Researcher: The target is a polymerase beta nucleotidyltransferase domain-containing protein from Synechococcales, possibly just one domain of it. The binder is a nanobody, numbered sequentially rather than by an antibody scheme.

Target sequence: MTASTEPIKTGIPGLPAEVTTQVLERIRRDPEVLRVTLYGSRALGRYRSGSDIDLCLEAPALDLGEVLLLGAELDDLLLPWRIDLQLQHLIDHPTLLKHIARAGVVLWEQPGAS

Starting nanobody: QVQLQESGGGLVQAGGSLRLSCAASGSIFNIRKMGWYRQAPGKEREFVATITWDGTPYYADSVKGRFTISRDNAKNTVYLQMNSLKPEDTAVYYCAVKKLSDEDPYRYEYYWGQGTQVTVSS

The two are predicted to dock like this:
């Protein structure tokens, strides 16, 4: 039995399709991750080629240490972009939460997540 | 390799209780979390509960207040006490283990049991 195999909903703007696949396949190996949402400049269409990949994880069972380790696993992909992971339930900035809710682009989610 | 053996499933009337157990064996060094997931017919697998090695639990909203996860680290066994069962809880329940790799302490590995059937009749 493995984690969900739901298809990726959309690609990360400005990146090759295989990069979106590499990033999301690594993240969804963790069955505690329920949803991955892109935010920031790429979600707004205001990115440059070197802009970071800003991802918000709906993963209420994860703590900060676990997301830092996941980030280190993503760094091992040796991609030329930095990947910034946020845990939705640890965000205490209302402006950031509002931005994610309004402009966030869901890249992948487990079935029945909501 | 980690092997997981679930037990405690069965048929119960709505409002009843069941207790699931899952014992981990094999390469059990560095187990960080154990947990339960469930899959109803025609649906995708759903998170139920997880517990860290230090005993900190987390629950899906749909089961909070009704289910209790606990762990015996000496036996590498996790338990799920399910109270106030509803027909909607009917599913195959899977035990899962999250451990750090023996070869790479910066990589998590996930292992799954075969599942145990829980059926709640109205």
């Amino acid at each position: 039995m493995t984690a969900s195999t739901e298809p990726i909903k959309t690609g990360i703007p400005g990146l090759p399709a295989e990069v979106t696949t590499q990033v999301l396949e690594r993240i969804r190996r963790d069955p505690e991750v329920l949803r991955v949402t892109l935010y920031g400049s790429r979600a707004l269409g205001r990115y440059r080629s070197g802009s970071d990949i800003d991802l918000c994880l709906e993963a209420p069972a994860l703590d900060l240490g676990e997301v830092l380790l996941l980030g280190a696993e993503l760094d091992d992909l040796l991609l030329p972009w930095r990947i910034d992971l946020q845990l939705q339930h640890l965000i205490d900035h209302p402006t950031l939460l509002k931005h994610i809710a309004r402009a966030g682009v869901v890249l992948w989610e487990q079935p029945g997540a909501s | 390799q980690v092997q997981l053996q679930e037990s405690g499933g069965g048929l119960v009337q709505a409002g009843g209780s069941l207790r699931l157990s899952c014992a981990a064996s094999g390469s059990i060094f560095n187990i960080r979390k154990m947990g339960w997931y469930r899959q109803a017919p025609g649906k995708e697998r759903e998170f139920v509960a997880t517990i860290t090695w230090d005993g900190t639990p987390y629950y899906a909203d749909s089961v909070k207040g009704r289910f209790t996860i606990s762990r015996d680290n000496a036996k590498n066994t996790v338990y799920l006490q399910m109270n106030s069962l509803k027909p909607e809880d009917t599913a195959v329940y899977y035990c899962a283990v999250k451990k750090l790799s023996d070869e790479d302490p910066y990589r998590y590995e996930y292992y799954w049991g075969q599942g145990t059937q829980v059926t709640v009749s109205s």

Where is the site?

Modeller: It includes the target's loop residues Asp30 to Glu32 and Pro60 to Asp63, along with the helical residues Glu66, Leu69 and Glu73. Every structure and outcome here is computed, not measured. Each trial is compared with the parent, the best design so far.

Researcher: The binder's Tyr58, in CDR2, rests against target Pro60 and Ala61. Is Y58R tolerated without loss of affinity?

Modeller: No, predicted affinity drops. The variant has no reliable pose, but arginine's flexible, charged side chain may suit this small nonpolar patch less well than a ring does.

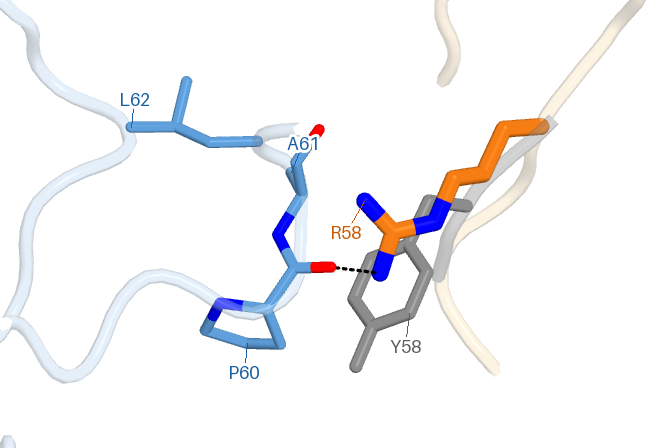
Y58R near target Pro60, Ala61 and Leu62, with the old side chain gray, the new one orange and target residues blue. Throughout, dashed lines are the polar contacts of just the one model drawn; only those that persist from model to model count as bonds in the text.

Researcher: Binder Arg107, in CDR3, touches target Glu73 and lies near the target's positive Arg26 and Arg29. Is R107V good or bad for binding?

Modeller: Neither, as predicted, so the parent stays. Valine only grazes Glu73, and binder Arg45 loses contact with target Ala3. Relief from charge repulsion may offset the lost packing.

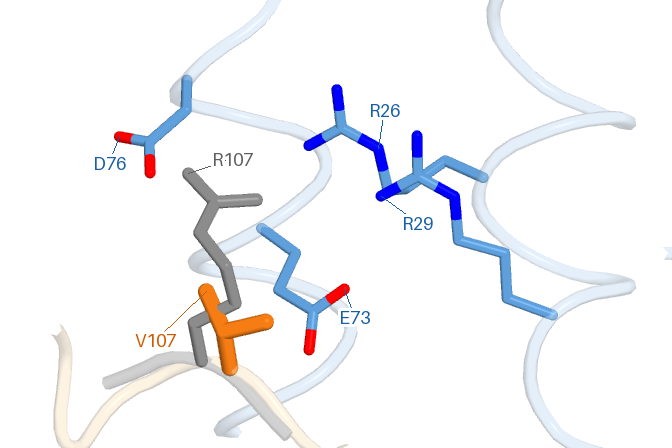
R107V with target Arg26, Arg29, Glu73 and Asp76.

Researcher: Binder Lys33, in CDR1, forms salt bridges with target Glu32 and Glu66 and hydrogen-bonds to the Ala61 backbone. Binder Tyr108, in CDR3, lies against target Glu66 and Leu69, with a backbone hydrogen bond to Glu73. Does K33H with Y108K bind worse than the parent?

Modeller: Yes, it is predicted to be worse, with no dependable pose. Losing the salt bridges or the ring could explain that, but this trial cannot separate them.

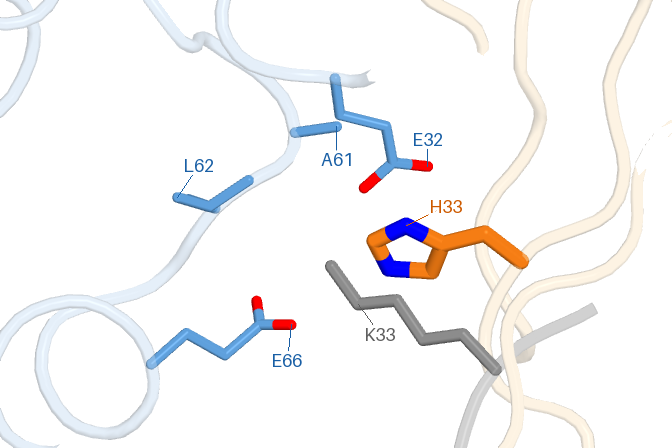
K33H with target Glu32, Ala61, Leu62 and Glu66.

Researcher: True or false: K33Y alone, replacing that same salt-bridging lysine, weakens the binder.

Modeller: True, modelled binding is weaker. Tyrosine's placement is uncertain, but the two target glutamates probably need a positive partner here.

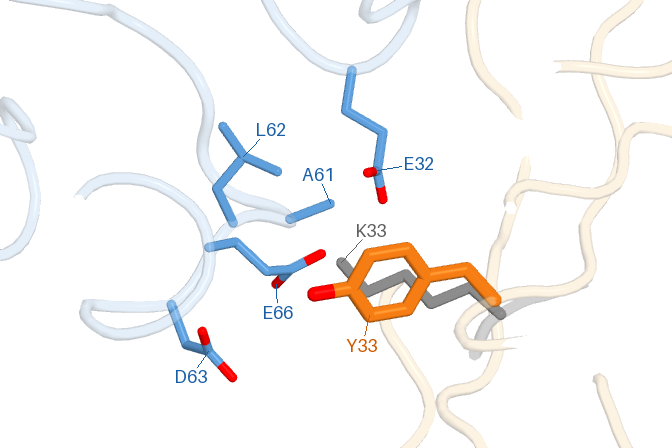
K33Y laid onto the parent's pose, with target Glu32, Ala61, Leu62, Asp63 and Glu66.

Researcher: After Y108H, which changes the ring lying on target Glu66 and Leu69, how well does the nanobody bind?

Modeller: Probably less well than before, the prediction says. No clear pose emerges, though the smaller, more polar histidine may cover Leu69 poorly.

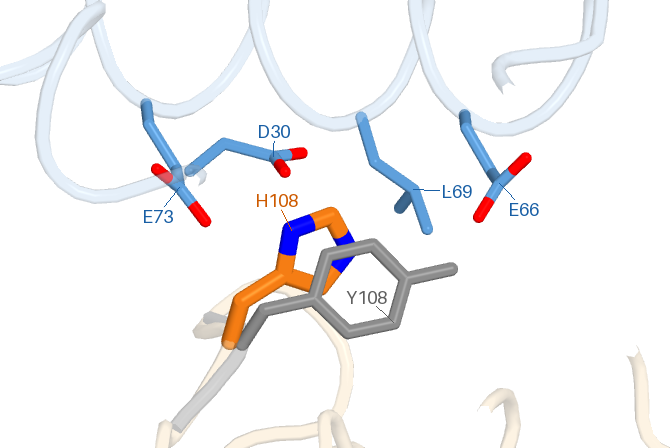
Y108H with target Asp30, Glu66, Leu69 and Glu73.

Researcher: Is Y108E, at that same packing position, tolerated without loss of affinity?

Modeller: No, computed affinity falls, and the new contacts are unresolved. A likely reason is that glutamate gives up the ring while bringing negative charge toward target Glu66 and Glu73.

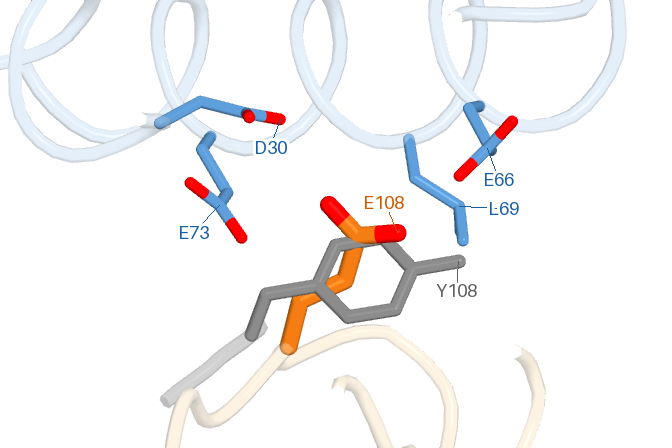
Y108E with target Asp30, Glu66, Leu69 and Glu73.

Researcher: In the binder's CDR3, Tyr106 touches target Leu69, and Arg107 touches target Glu73. Are Y106W and R107E together good or bad for binding?

Modeller: Bad, by prediction, and the complex has no convincing arrangement. Tryptophan might be too bulky, or glutamate might be repelled by target Glu73 and Asp76. Neither mutation can be blamed individually.

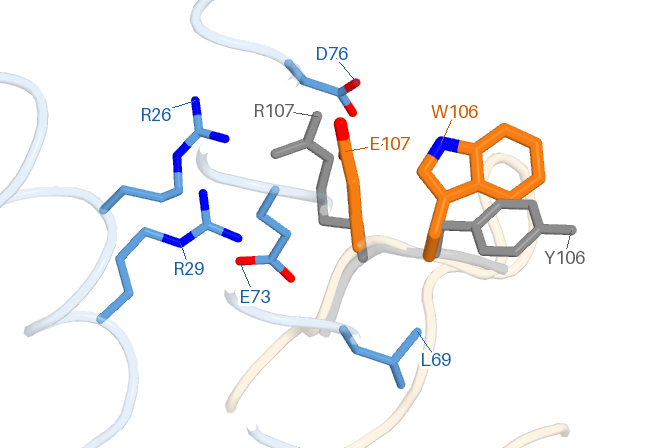
Y106W and R107E with target Arg26, Arg29, Leu69, Glu73 and Asp76.

Researcher: Binder Arg32, in CDR1, has no consistent contact with the target. Is the R32K variant worse at binding than the parent?

Modeller: No, it is predicted to be better, and it becomes the parent. Lys32 forms a salt bridge with target Asp63 and packs against Glu66. Binder Tyr110 gains a hydrogen bond to target Glu32, while binder Tyr108 loses its backbone bond to target Glu73. Since the charge is unchanged, the shorter lysine presumably fits better beside these acids.

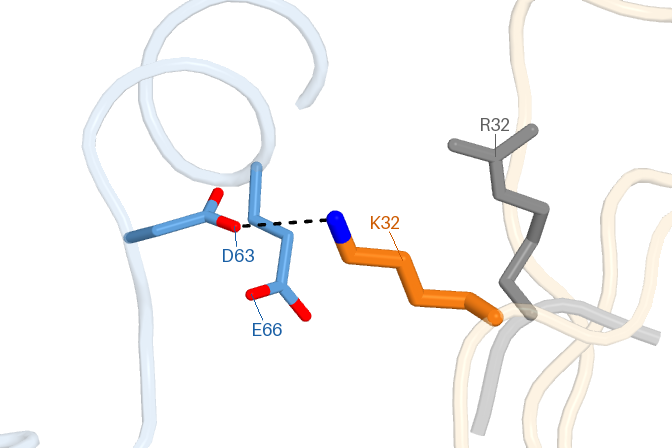
R32K with target Asp63 and Glu66.

Researcher: Binder Lys98, in CDR3, makes salt bridges with target Asp30, Glu32 and Glu66. True or false: K98T weakens binding.

Modeller: True, predicted binding is far weaker, with no trustworthy pose. Threonine is short and neutral, so it probably leaves this cluster of acids without a central countercharge.

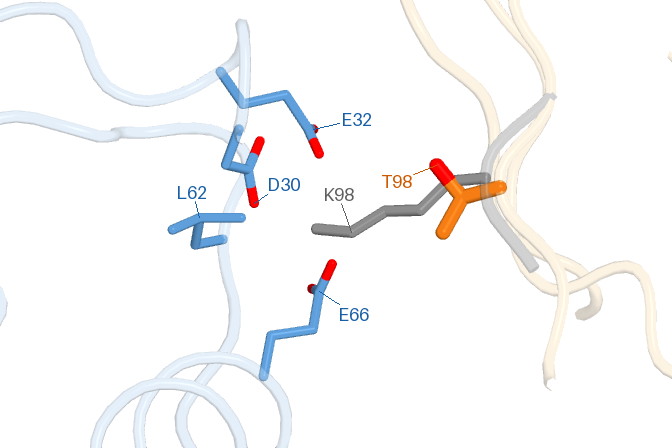
K98T laid onto the parent's pose, with target Asp30, Glu32, Leu62 and Glu66.

Researcher: Binder Lys33 still engages target Glu32, Glu66 and Ala61, while Asp104 in CDR3 has no stable partner. After K33R with D104N, how well does the nanobody bind?

Modeller: Probably better, according to the prediction, and both mutations carry forward. Arg33 keeps lysine's interactions and adds packing against Ala61, whereas Asn104 remains unengaged. The binder's framework Phe47 now touches target Leu34 and makes a backbone hydrogen bond to Gln110, and Thr50 in CDR2 hydrogen-bonds to target Glu32. The contacts point toward arginine's broader charged group, but this trial alone cannot assign credit.

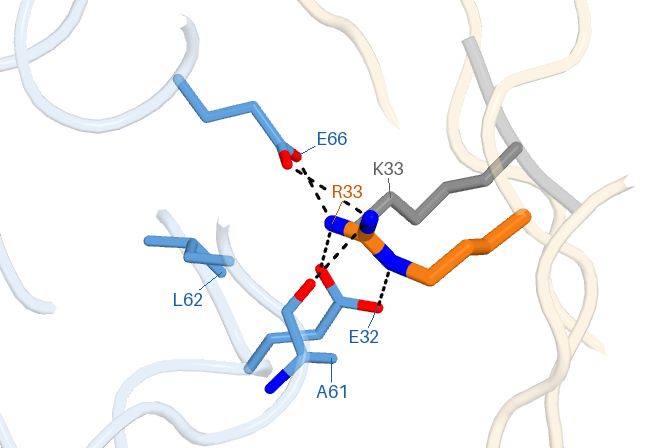
K33R with target Glu32, Ala61, Leu62 and Glu66.

Researcher: Binder Trp53, in CDR2, makes no lasting target contact. Is W53S tolerated without loss of affinity?

Modeller: Yes, and predicted affinity even improves, so W53S joins the parent. Serine makes no lasting contact either, so the contacts do not explain the gain.

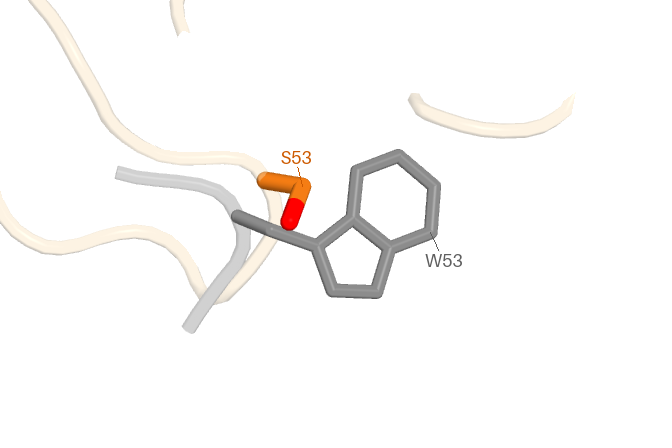
W53S, with no target residue close enough to be drawn.

Researcher: Binder Arg33 holds target Glu32, Glu66 and Ala61. Binder Tyr110, in CDR3, lies along target Asp30, Pro31 and Glu32, hydrogen-bonding to both acids. Is R33T with Y110N good or bad for binding?

Modeller: Very bad, as modelled, and no pose is credible. Both replacements are shorter and probably fail to reach the old partners, although their separate costs are unknown.

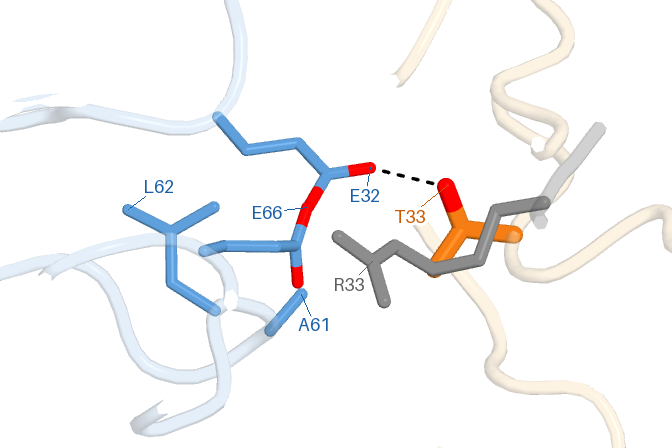
R33T with target Glu32, Ala61, Leu62 and Glu66.

Researcher: Y58F removes the hydroxyl from the binder's ring on target Pro60 and Ala61. Does this variant bind worse than the parent?

Modeller: No, their predicted binding is comparable, and the parent keeps tyrosine. Phenylalanine covers the same residues, suggesting that the ring matters and the hydroxyl is dispensable.

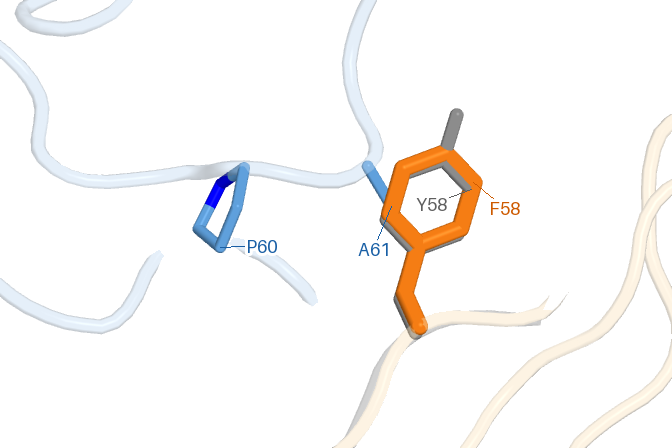
Y58F with target Pro60 and Ala61.

Researcher: Binder Tyr108 still sits on target Glu66 and Leu69. True or false: Y108K by itself weakens binding.

Modeller: True, it is expected to be much weaker. Lysine gains a salt bridge with target Asp30 but gives up the ring's packing. Binder Phe47 and Tyr110 lose their hydrogen bonds to target Gln110 and Glu32, respectively, and binder Glu44 comes near the like-charged target Glu6. Even beside acids, an extra salt bridge apparently cannot replace tyrosine's packing.

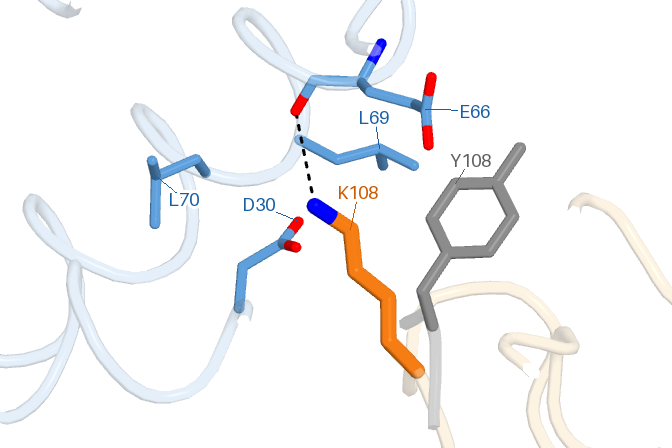
Y108K with target Asp30, Glu66, Leu69 and Leu70.

Researcher: R33M replaces the binder's arginine that pairs with target Glu32 and Glu66. How well does it bind afterward?

Modeller: Probably far less well, by prediction, and its pose is unsettled. Methionine is long but uncharged, which suggests that length alone is insufficient here.

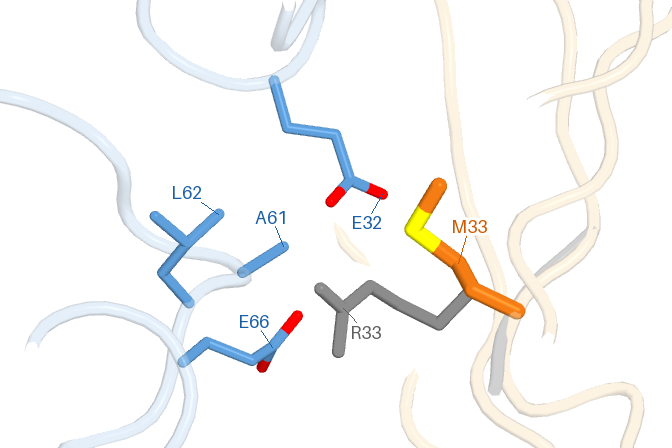
R33M laid onto the parent's pose, with target Glu32, Ala61, Leu62 and Glu66.

Researcher: Y110A changes the binder's tyrosine that spans target Asp30, Pro31 and Glu32. Is it tolerated without loss of affinity?

Modeller: No, the predicted loss is large. The variant cannot be placed reliably, but alanine has neither a ring to cover the proline nor a hydroxyl for the acids, and either absence could matter.

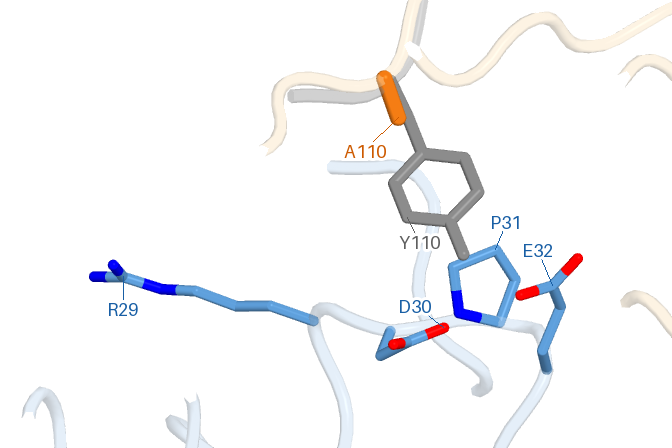
Y110A laid onto the parent's pose, with target Arg29, Asp30, Pro31 and Glu32.

Researcher: Y58I and Y110R together replace the binder's rings on target Pro60 and Pro31, respectively. Good or bad for binding?

Modeller: Bad, with a steep fall in computed binding and no well-defined pose. Flat rings often pack well against prolines, so both mutations may contribute, but their effects are not separated.

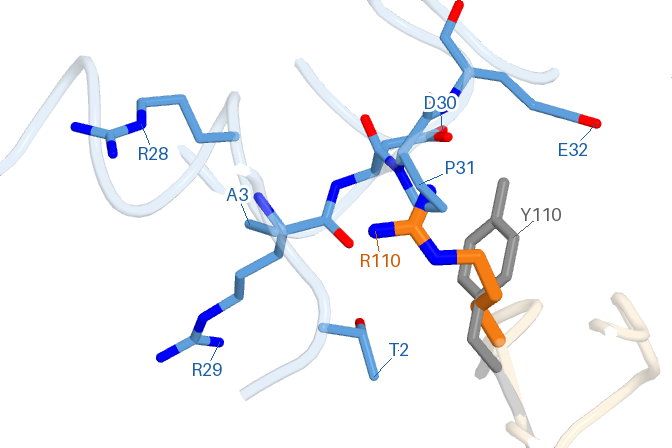
Y110R with target residues including Arg29, Asp30, Pro31 and Glu32.

Researcher: Binder Tyr106 leans on target Leu69. Is the Y106F variant worse at binding than the parent?

Modeller: No, they are predicted to be comparable, so the parent is unchanged. Phenylalanine keeps the Leu69 contact, a nonpolar interaction that seems not to need the hydroxyl.

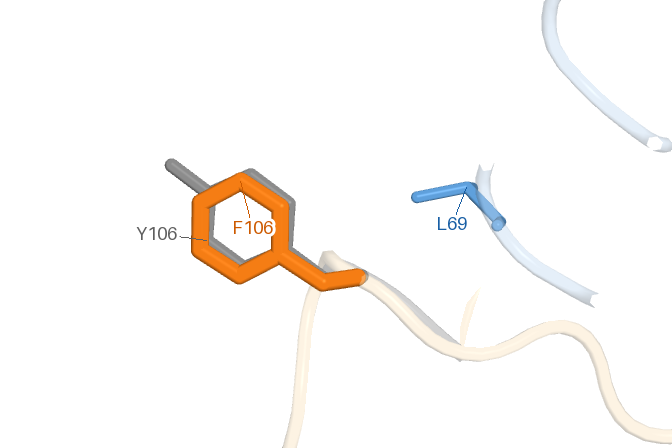
Y106F with target Leu69.

Researcher: Binder Arg33 bridges target Glu32 and Glu66, and both packs against and hydrogen-bonds to target Ala61. True or false: reverting it with R33K weakens binding.

Modeller: True, modelled binding is far weaker, so arginine stays. Lysine retains the salt bridges and the hydrogen bond but loses the Ala61 packing. Binder Phe47 also loses target Leu34 and Gln110, and binder Glu44 stops packing against target Glu6. Because binder Asn104 is retained, this isolates arginine's value in this parent. Its shape may seat the nanobody so that the framework also reaches the target.

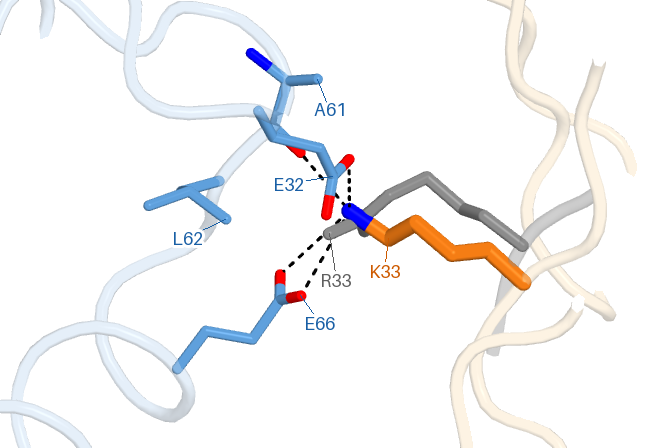
R33K with target Glu32, Ala61, Leu62 and Glu66.

Researcher: Which design is best overall?

Modeller: The one carrying R32K, K33R, W53S and D104N. It is predicted to bind far better than the starting nanobody, with moderate confidence in the modelled interface.

Final sequence: QVQLQESGGGLVQAGGSLRLSCAASGSIFNIKRMGWYRQAPGKEREFVATITSDGTPYYADSVKGRFTISRDNAKNTVYLQMNSLKPEDTAVYYCAVKKLSDENPYRYEYYWGQGTQVTVSS

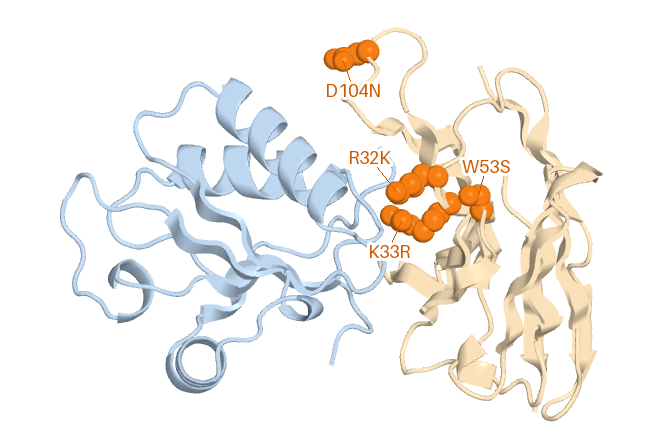
The final complex, with the target pale blue, the binder pale orange and side chains that differ from the start as orange spheres.

Researcher: What does this target want from a binder?

Modeller: The predictions favor well-placed positive charges flanked by aromatic rings. Binder Lys32 pairs with target Asp63, while binder Arg33 and Lys98 share target Glu32 and Glu66, and Lys98 also reaches target Asp30. Shape counts as well as charge, since lysine is preferred at binder position 32 and arginine at 33.

They also favor binder Tyr108 against target Glu66 and Leu69, and binder Tyr110 along target Asp30 to Glu32. Tyrosine or phenylalanine serves at binder positions 58 and 106. Serine is preferred to tryptophan at 53 for reasons that remain unclear, and the separate value of D104N is unknown.

The predictions argue against removing the binder's positive charge at 33 or 98, trimming its Tyr110, or trading its Tyr108 for histidine. They also disfavor charged replacements for its rings at 58 and 108, even positive ones that might seem to suit so acidic a site.